# Side-chain replacements in a nanobody against an ATP synthase delta/epsilon domain

The starting nanobody was modelled against a strand-rich surface of an ATP synthase F1 delta/epsilon subunit N-terminal domain-containing protein from Candidatus Levybacteria. All structures and binding outcomes were computed predictions, not measurements. Numbering runs sequentially along each chain rather than following an antibody scheme.

Target: MKPKLNSRTISVVIKNKDGVVFEGDAKALTSINEKGIFDVLPLHENFVSVVRDFIRIHKANGTSQDIKIGEGVIKVIQNKVNVYVGFRA

Starting nanobody: QVQLQESGGGLVQAGGSLRLSCAASRSLSSNSIMNWYRQPPGMQRELVATIISGDITFYADSVKGRFTISRDRARNTVYLQMNSLKPEDTGVYYCNARDYYEDSYDAEEYWGQGTQVTVSS

Here is the predicted structure of the unmutated complex.
Amino acid sequence: MKPKLNSRTISVVIKNKDGVVFEGDAKALTSINEKGIFDVLPLHENFVSVVRDFIRIHKANGTSQDIKIGEGVIKVIQNKVNVYVGFRA
Amino acid sequence: QVQLQESGGGLVQAGGSLRLSCAASRSLSSNSIMNWYRQPPGMQRELVATIISGDITFYADSVKGRFTISRDRARNTVYLQMNSLKPEDTGVYYCNARDYYEDSYDAEEYWGQGTQVTVSS
Repeated sequence: MKPKLNSRTISVVIKNKDGVVFEGDAKALTSINEKGIFDVLPLHENFVSVVRDFIRIHKANGTSQDIKIGEGVIKVIQNKVNVYVGFRA
Repeated sequence: QVQLQESGGGLVQAGGSLRLSCAASRSLSSNSIMNWYRQPPGMQRELVATIISGDITFYADSVKGRFTISRDRARNTVYLQMNSLKPEDTGVYYCNARDYYEDSYDAEEYWGQGTQVTVSS
């Protein structure tokens, strides 16, 4: 059975050594860790993980933004998502 | 529903090359993420290569410089070119698609049945 309508968002901040790469609300986030591709949706359990390669921000309007990264760490606490990454030009 | 079918696996000597193909039964969204995973004997499945929007590619460290993922959207096919193969590359290779179609923020995820790659010394 499909969950009830999820209208909530996650609050995403992505930083690298030079500053903020992205800050905003999103419906979801997608990236890669040691186990493969994973998604973070609203009300995700708290966790800390490595991230690498890219971060996809799923916007409320149904479009997405892909941000290339090197390696980093994601910390998810309730609906707050903080990511610290290496940036590749 | 999307069906993914891998082909191109087989037995090859170390140092050799193989090209795997993964044909999708229909076109996937422009935002689809295509992946190759592999499962070595007695080990957990691991991500090998990823291709995302704009055909930007990423690789596991163990295959960087030897493997190349590419996509032919006209043929709904993803390839994995595997060069300089080593015995440790032996395993079942799985094609995986995550299709972020339209209003969905949960991907529809599809897996192929797998194709065996065996690299002999």

Binder I33 in CDR1 and I52 and F58 in CDR2 surrounded target F54, while binder N31 and S53 hydrogen-bonded to target R56. Binder N35 and framework residues Y37 and L47 covered a patch formed by target I32, G36 and I37. From CDR3, R98 and Y100 engaged target D39, and Y105 rested against target K27.

## Round 1: N31→D / A107→G

This pair ranked worse than the start. In CDR1, D31 kept the backbone hydrogen bond to target R56. In CDR3, G107 grazed target D39, where alanine had made no steady contact, and binder D106 reached target L41. These contacts did not explain the decline.

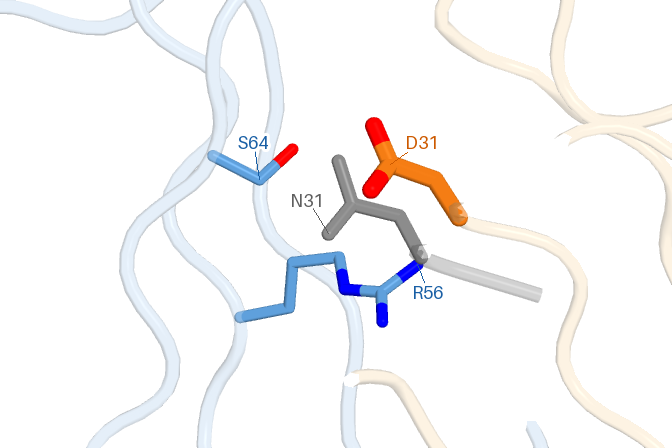
N31→D near target R56 and S64, with the old side chain gray, the new one orange and target residues blue. Only one of the repeated predictions is pictured each time, with dashes for its possible hydrogen bonds; the text counts only contacts that most of the models share.

## Round 2: F58→S / Y100→F

These replacements were predicted to be harmful. S58 hydrogen-bonded to target D53 but lost the ring's contact with target F54. Lacking tyrosine's hydroxyl, F100 gave up hydrogen bonds to target T30 and D39, although it touched target A28, D39, L41 and H58. The pose shifted, and binder Y37 lost its bond to the target I37 backbone.

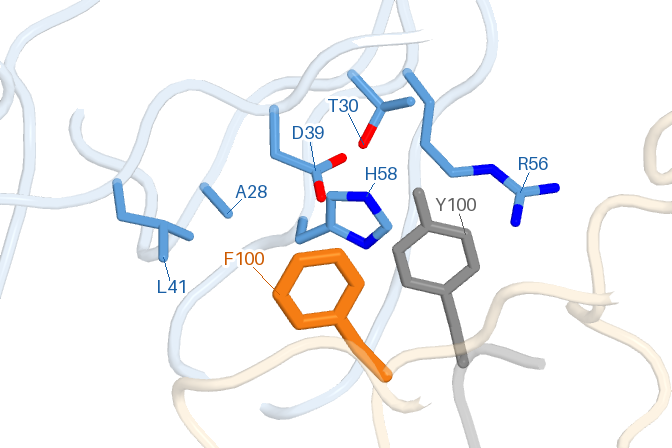
Y100→F with target A28, T30, D39, L41, R56 and H58.

## Round 3: I33→V / F58→W

The variant ranked far worse and could not be placed reliably on the target. Both original side chains had touched target F54. Shortening one while enlarging the other may have spoiled the fit around that ring.

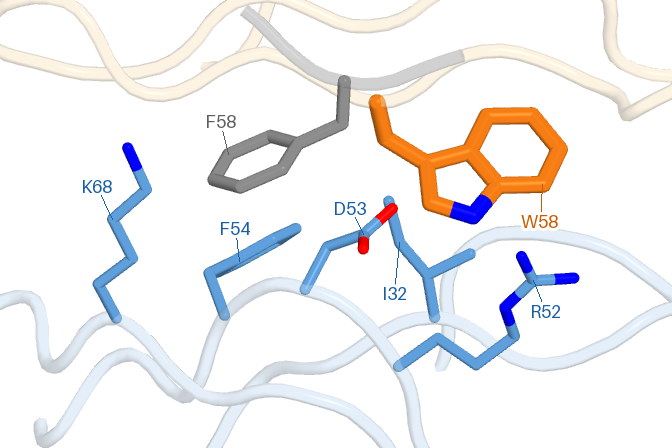
F58→W with target I32, R52, D53, F54 and K68.

## Round 4: S53→I / R98→M

This combination was computed to be strongly unfavorable, leaving the binding mode uncertain. Isoleucine could not reproduce serine's hydrogen bond to target R56. Uncharged methionine could replace neither arginine's salt bridge with target D39 nor its bond to the target I37 backbone.

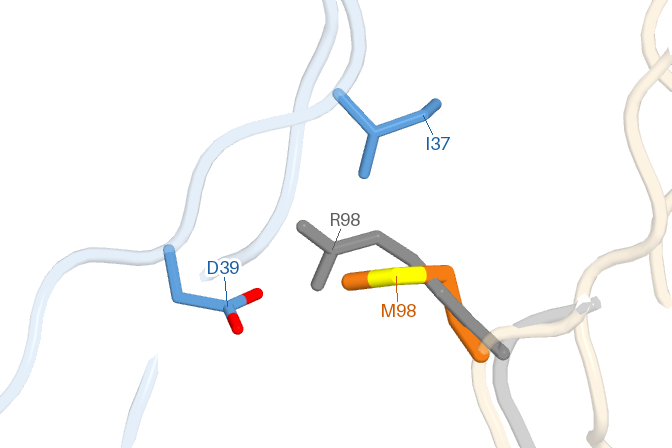
R98→M with target I37 and D39.

## Round 5: N35→W / Y100→I

These replacements were expected to hurt greatly, and no dependable complex emerged. Tryptophan may have crowded the space where N35 met target I37. Isoleucine lacked both the hydroxyl that had bonded to target T30 and D39 and the ring that had lain against target H58.

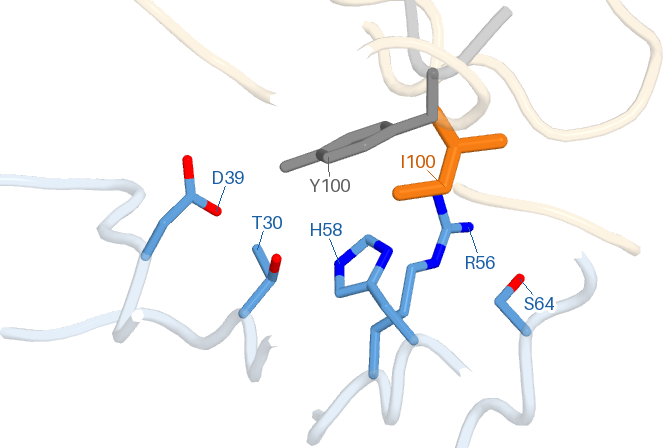
Y100→I, overlaid on the earlier pose, with target T30, D39, R56, H58 and S64.

## Round 6: I33→Q / S53→I

The pair ranked far worse, with no trustworthy placement. It put a polar amide where I33 had met target F54 and R56, and a hydrophobic branch where S53 had bonded to that arginine. Either reversal of character could have been responsible.

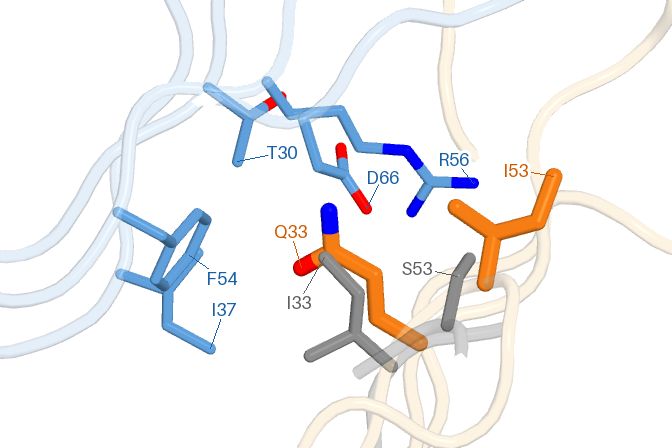
I33→Q / S53→I with target T30, I37, F54, R56 and D66.

## Round 7: I33→Y / Y105→N

Predicted to be very harmful, this variant also had no well-defined pose. Tyrosine may have been too large for the site beside target F54 and R56, while asparagine offered less surface than the ring that had touched target K27.

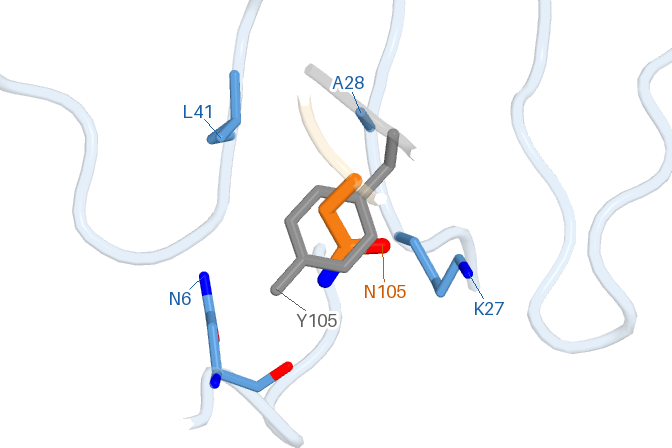
Y105→N, overlaid on the earlier pose, with target N6, K27, A28 and L41.

## Round 8: N35→R / R98→L

The result was computed to be highly unfavorable, and the docking was unreliable. Leucine removed the charge that had paired with target D39. An arginine at binder position 35, beside hydrophobic target I37, evidently did not compensate.

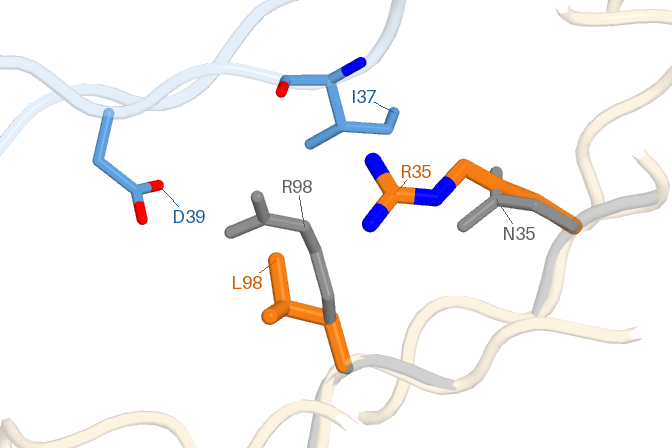
N35→R / R98→L, overlaid on the earlier pose, with target I37 and D39.

## Round 9: N31→D / I33→F

This variant ranked far worse and settled into no credible complex. D31 had retained its backbone bond to target R56 in round 1, so crowding by F33 near target F54 was the likelier cause, though it was not tested alone.

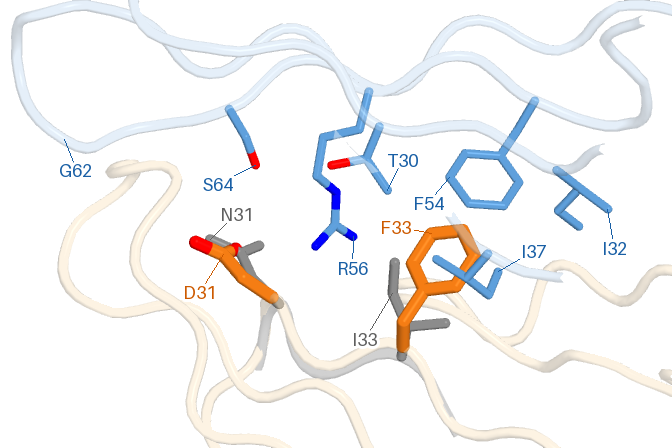
N31→D / I33→F, overlaid on the earlier pose, with target T30, I32, I37, F54, R56, G62 and S64.

## Round 10: N35→V / I56→V

The pair was predicted to be harmless but no improvement, so the start remained the best design so far. The valines preserved contact with target I37 and K68, respectively, and binder Y105 additionally reached target A28 and H58. Compact side chains appeared sufficient at these CDR1 and CDR2 sites.

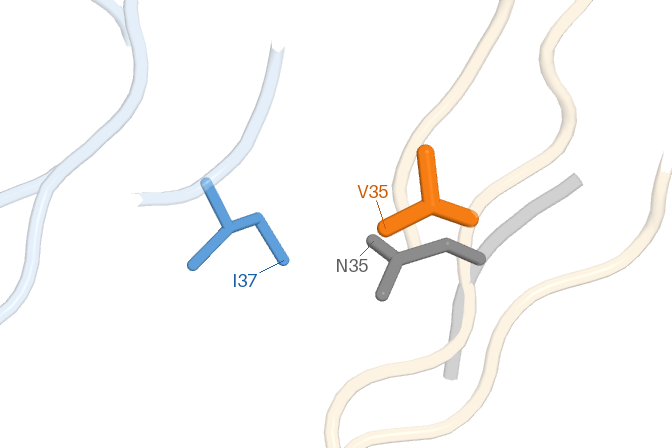
N35→V with target I37.

## Round 11: F58→A / Y100→F

These replacements were expected to hurt. A58 still touched target D53 but no longer F54, and F100 stayed against target H58 without bonding to T30 or D39. Binder Y37 again lost its bond to the target I37 backbone. A new bond from binder S53 to target D66 apparently did not offset the losses.

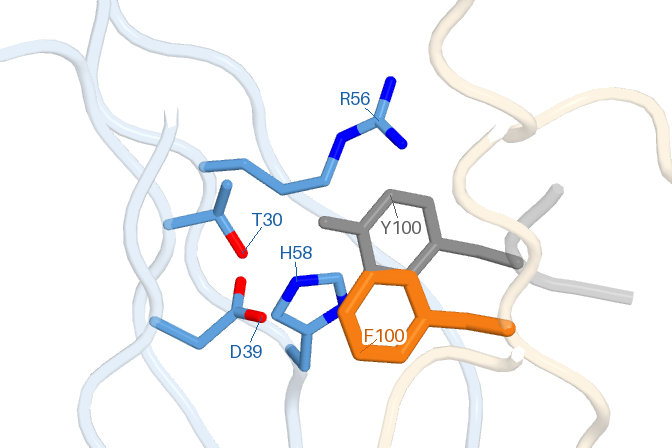
Y100→F with target T30, D39, R56 and H58.

## Round 12: L28→F / S104→R

This variant ranked better and became the best design so far. Neither original residue had touched the target steadily. F28 in CDR1 remained uninvolved, and R104 in CDR3 only brushed target K27. Nearby, however, binder Y100 gained side-chain contact with target D39, E102 reached target G62, and Y105 bonded to the target R8 backbone. The benefit may have come indirectly from a better-seated CDR3.

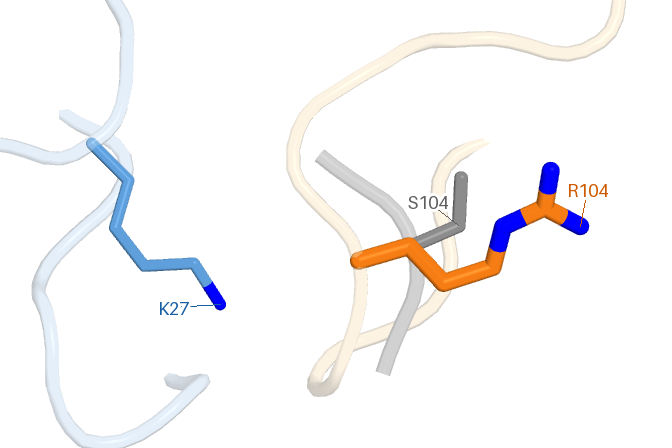
S104→R with target K27.

## Round 13: N31→D / D106→G

Added to the round 12 design, this pair was computed to be favorable and was carried forward. D31 kept the backbone bond to target R56. G106 in CDR3 lightly touched target L41, as aspartate had, and also target D39. Binder R98 lost its bond to the target I37 backbone, and Y100 lost its newly gained contact with target D39.

The contacts did not explain the gain, but removing an acid near target D39 may have eased repulsion. Since N31→D had also appeared in two variants that ranked worse, its own value remained unclear.

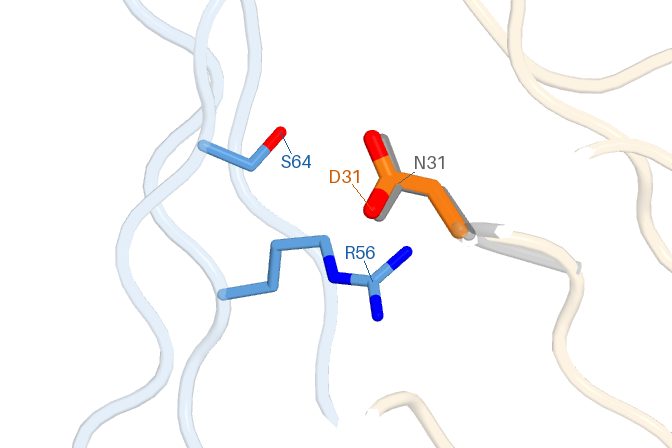
N31→D with target R56 and S64.

## Round 14: D31→K / Y100→F

The pair ranked worse than the round 13 design. K31 retained the backbone bond but brought positive charge near target R56. F100 still met target H58 while losing the bonds to T30 and D39, and binder Y37 lost contact with target G36. Every variant lacking the Y100 hydroxyl had fared worse, although each carried a second replacement.

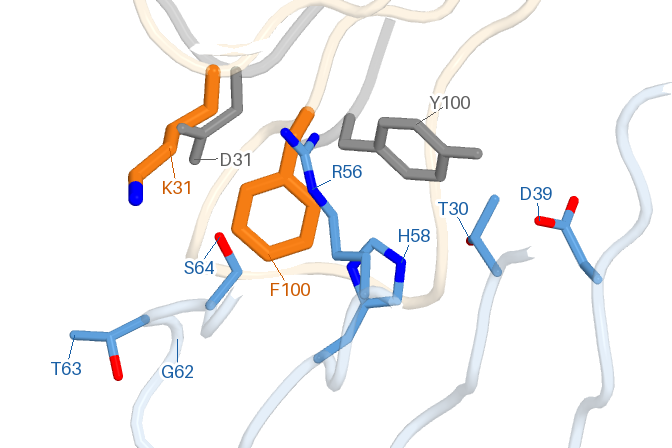
D31→K / Y100→F with target T30, D39, R56, H58, G62, T63 and S64.

## Round 15: E102→P / A107→P

These CDR3 replacements were predicted to be helpful and gave the new best design so far. P102 preserved glutamate's backbone bond to target K27 and its contact with target G62. P107 sat against target D39, which alanine had only skimmed. Proline restricts backbone motion, so either or both may have steadied the loop in its bound shape.

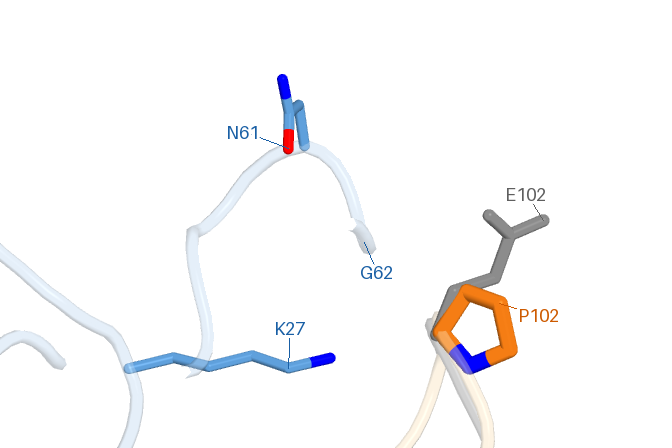
E102→P with target K27, N61 and G62.

## Round 16: I52→V / Y105→W

Against the round 15 design, this pair was computed to be strongly unfavorable. The shorter V52 kept target F54 but lost D66. W105 retained target L41 and P42 but lost contact with R8 and K27, along with the bond to the R8 backbone. Even conservative replacements seemed to disturb a close fit.

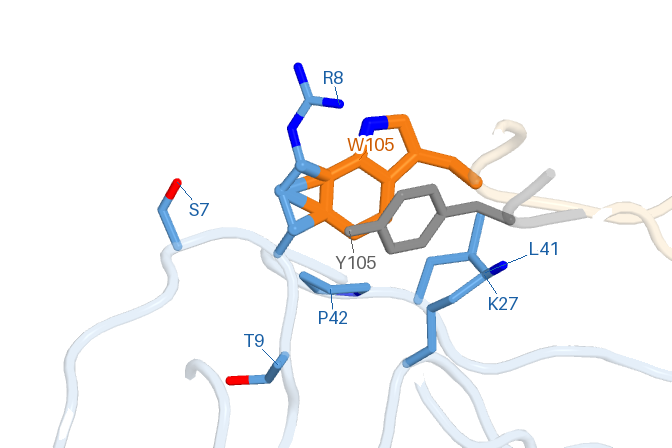
Y105→W with target S7, R8, T9, K27, L41 and P42.

## Round 17: F58→P / D103→Y

This variant ranked worse. P58 touched target I32 and D53 but left F54. In CDR3, Y103 traded aspartate's faint contact with target K27 for contacts with target A28 and L41. That added surface apparently did not outweigh the losses, which included the bond from binder P102 to target K27.

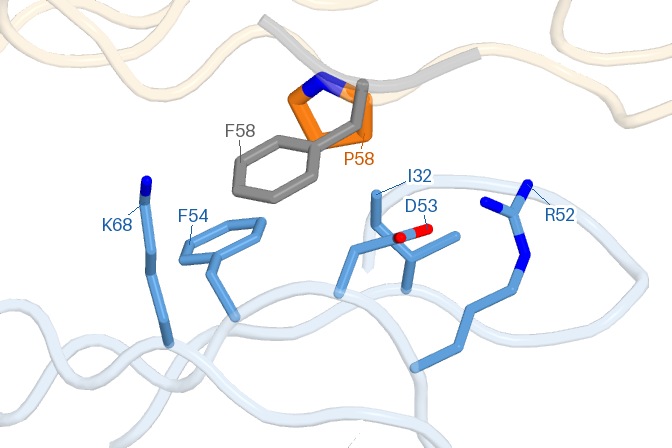
F58→P with target I32, R52, D53, F54 and K68.

## Round 18: S53→H / P102→D

The replacements were expected to hurt severely. The bulkier H53 only grazed target R56 and D66, losing serine's hydrogen bond, and D102 made no lasting contact. Binder R104 gained a backbone bond to target L5, but the bonds from binder Y100, R104 and Y105 to target D39, K27 and R8, respectively, disappeared. This pattern suggested that CDR3 had become unseated.

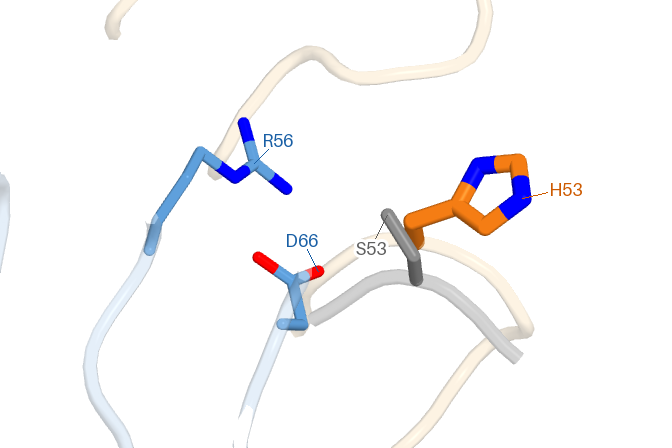
S53→H with target R56 and D66.

## The best design and what the target favors

The round 15 design was the best overall, ranking far better than the start with a confidently predicted interface. It carried L28→F / N31→D / E102→P / S104→R / D106→G / A107→P.

Final nanobody: QVQLQESGGGLVQAGGSLRLSCAASRSFSSDSIMNWYRQPPGMQRELVATIISGDITFYADSVKGRFTISRDRARNTVYLQMNSLKPEDTGVYYCNARDYYPDRYGPEEYWGQGTQVTVSS

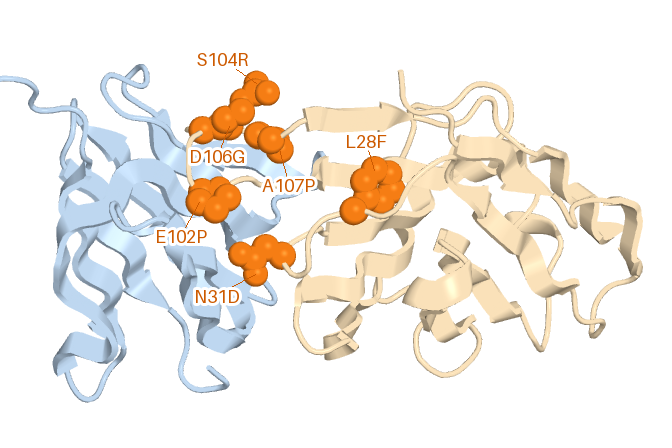
The final complex, with the target pale blue, the binder pale orange and side chains that differ from the start as orange spheres.

Because all replacements came in pairs, the preferences of single positions were inferred. The predictions favored binder I33, I52 and F58 as a closely fitted hydrophobic group around target F54, with a small hydrogen-bonding S53 beside target R56. At target D39, they favored the positive charge of binder R98 and the hydroxyl of Y100, which also bonded to target T30. Binder Y37, L47 and a compact asparagine or valine at position 35 covered the patch around target I37, while binder Y105 spanned target R8, K27, L41 and P42.

The gains came from retaining those side chains and changing peripheral ones, chiefly in CDR3, where the best design had prolines at 102 and 107, arginine at 104 and glycine at 106. The predictions argued against resizing the group around target F54, adding bulk at binder positions 35 or 53, replacing binder Y105, or removing the polar partners of target D39.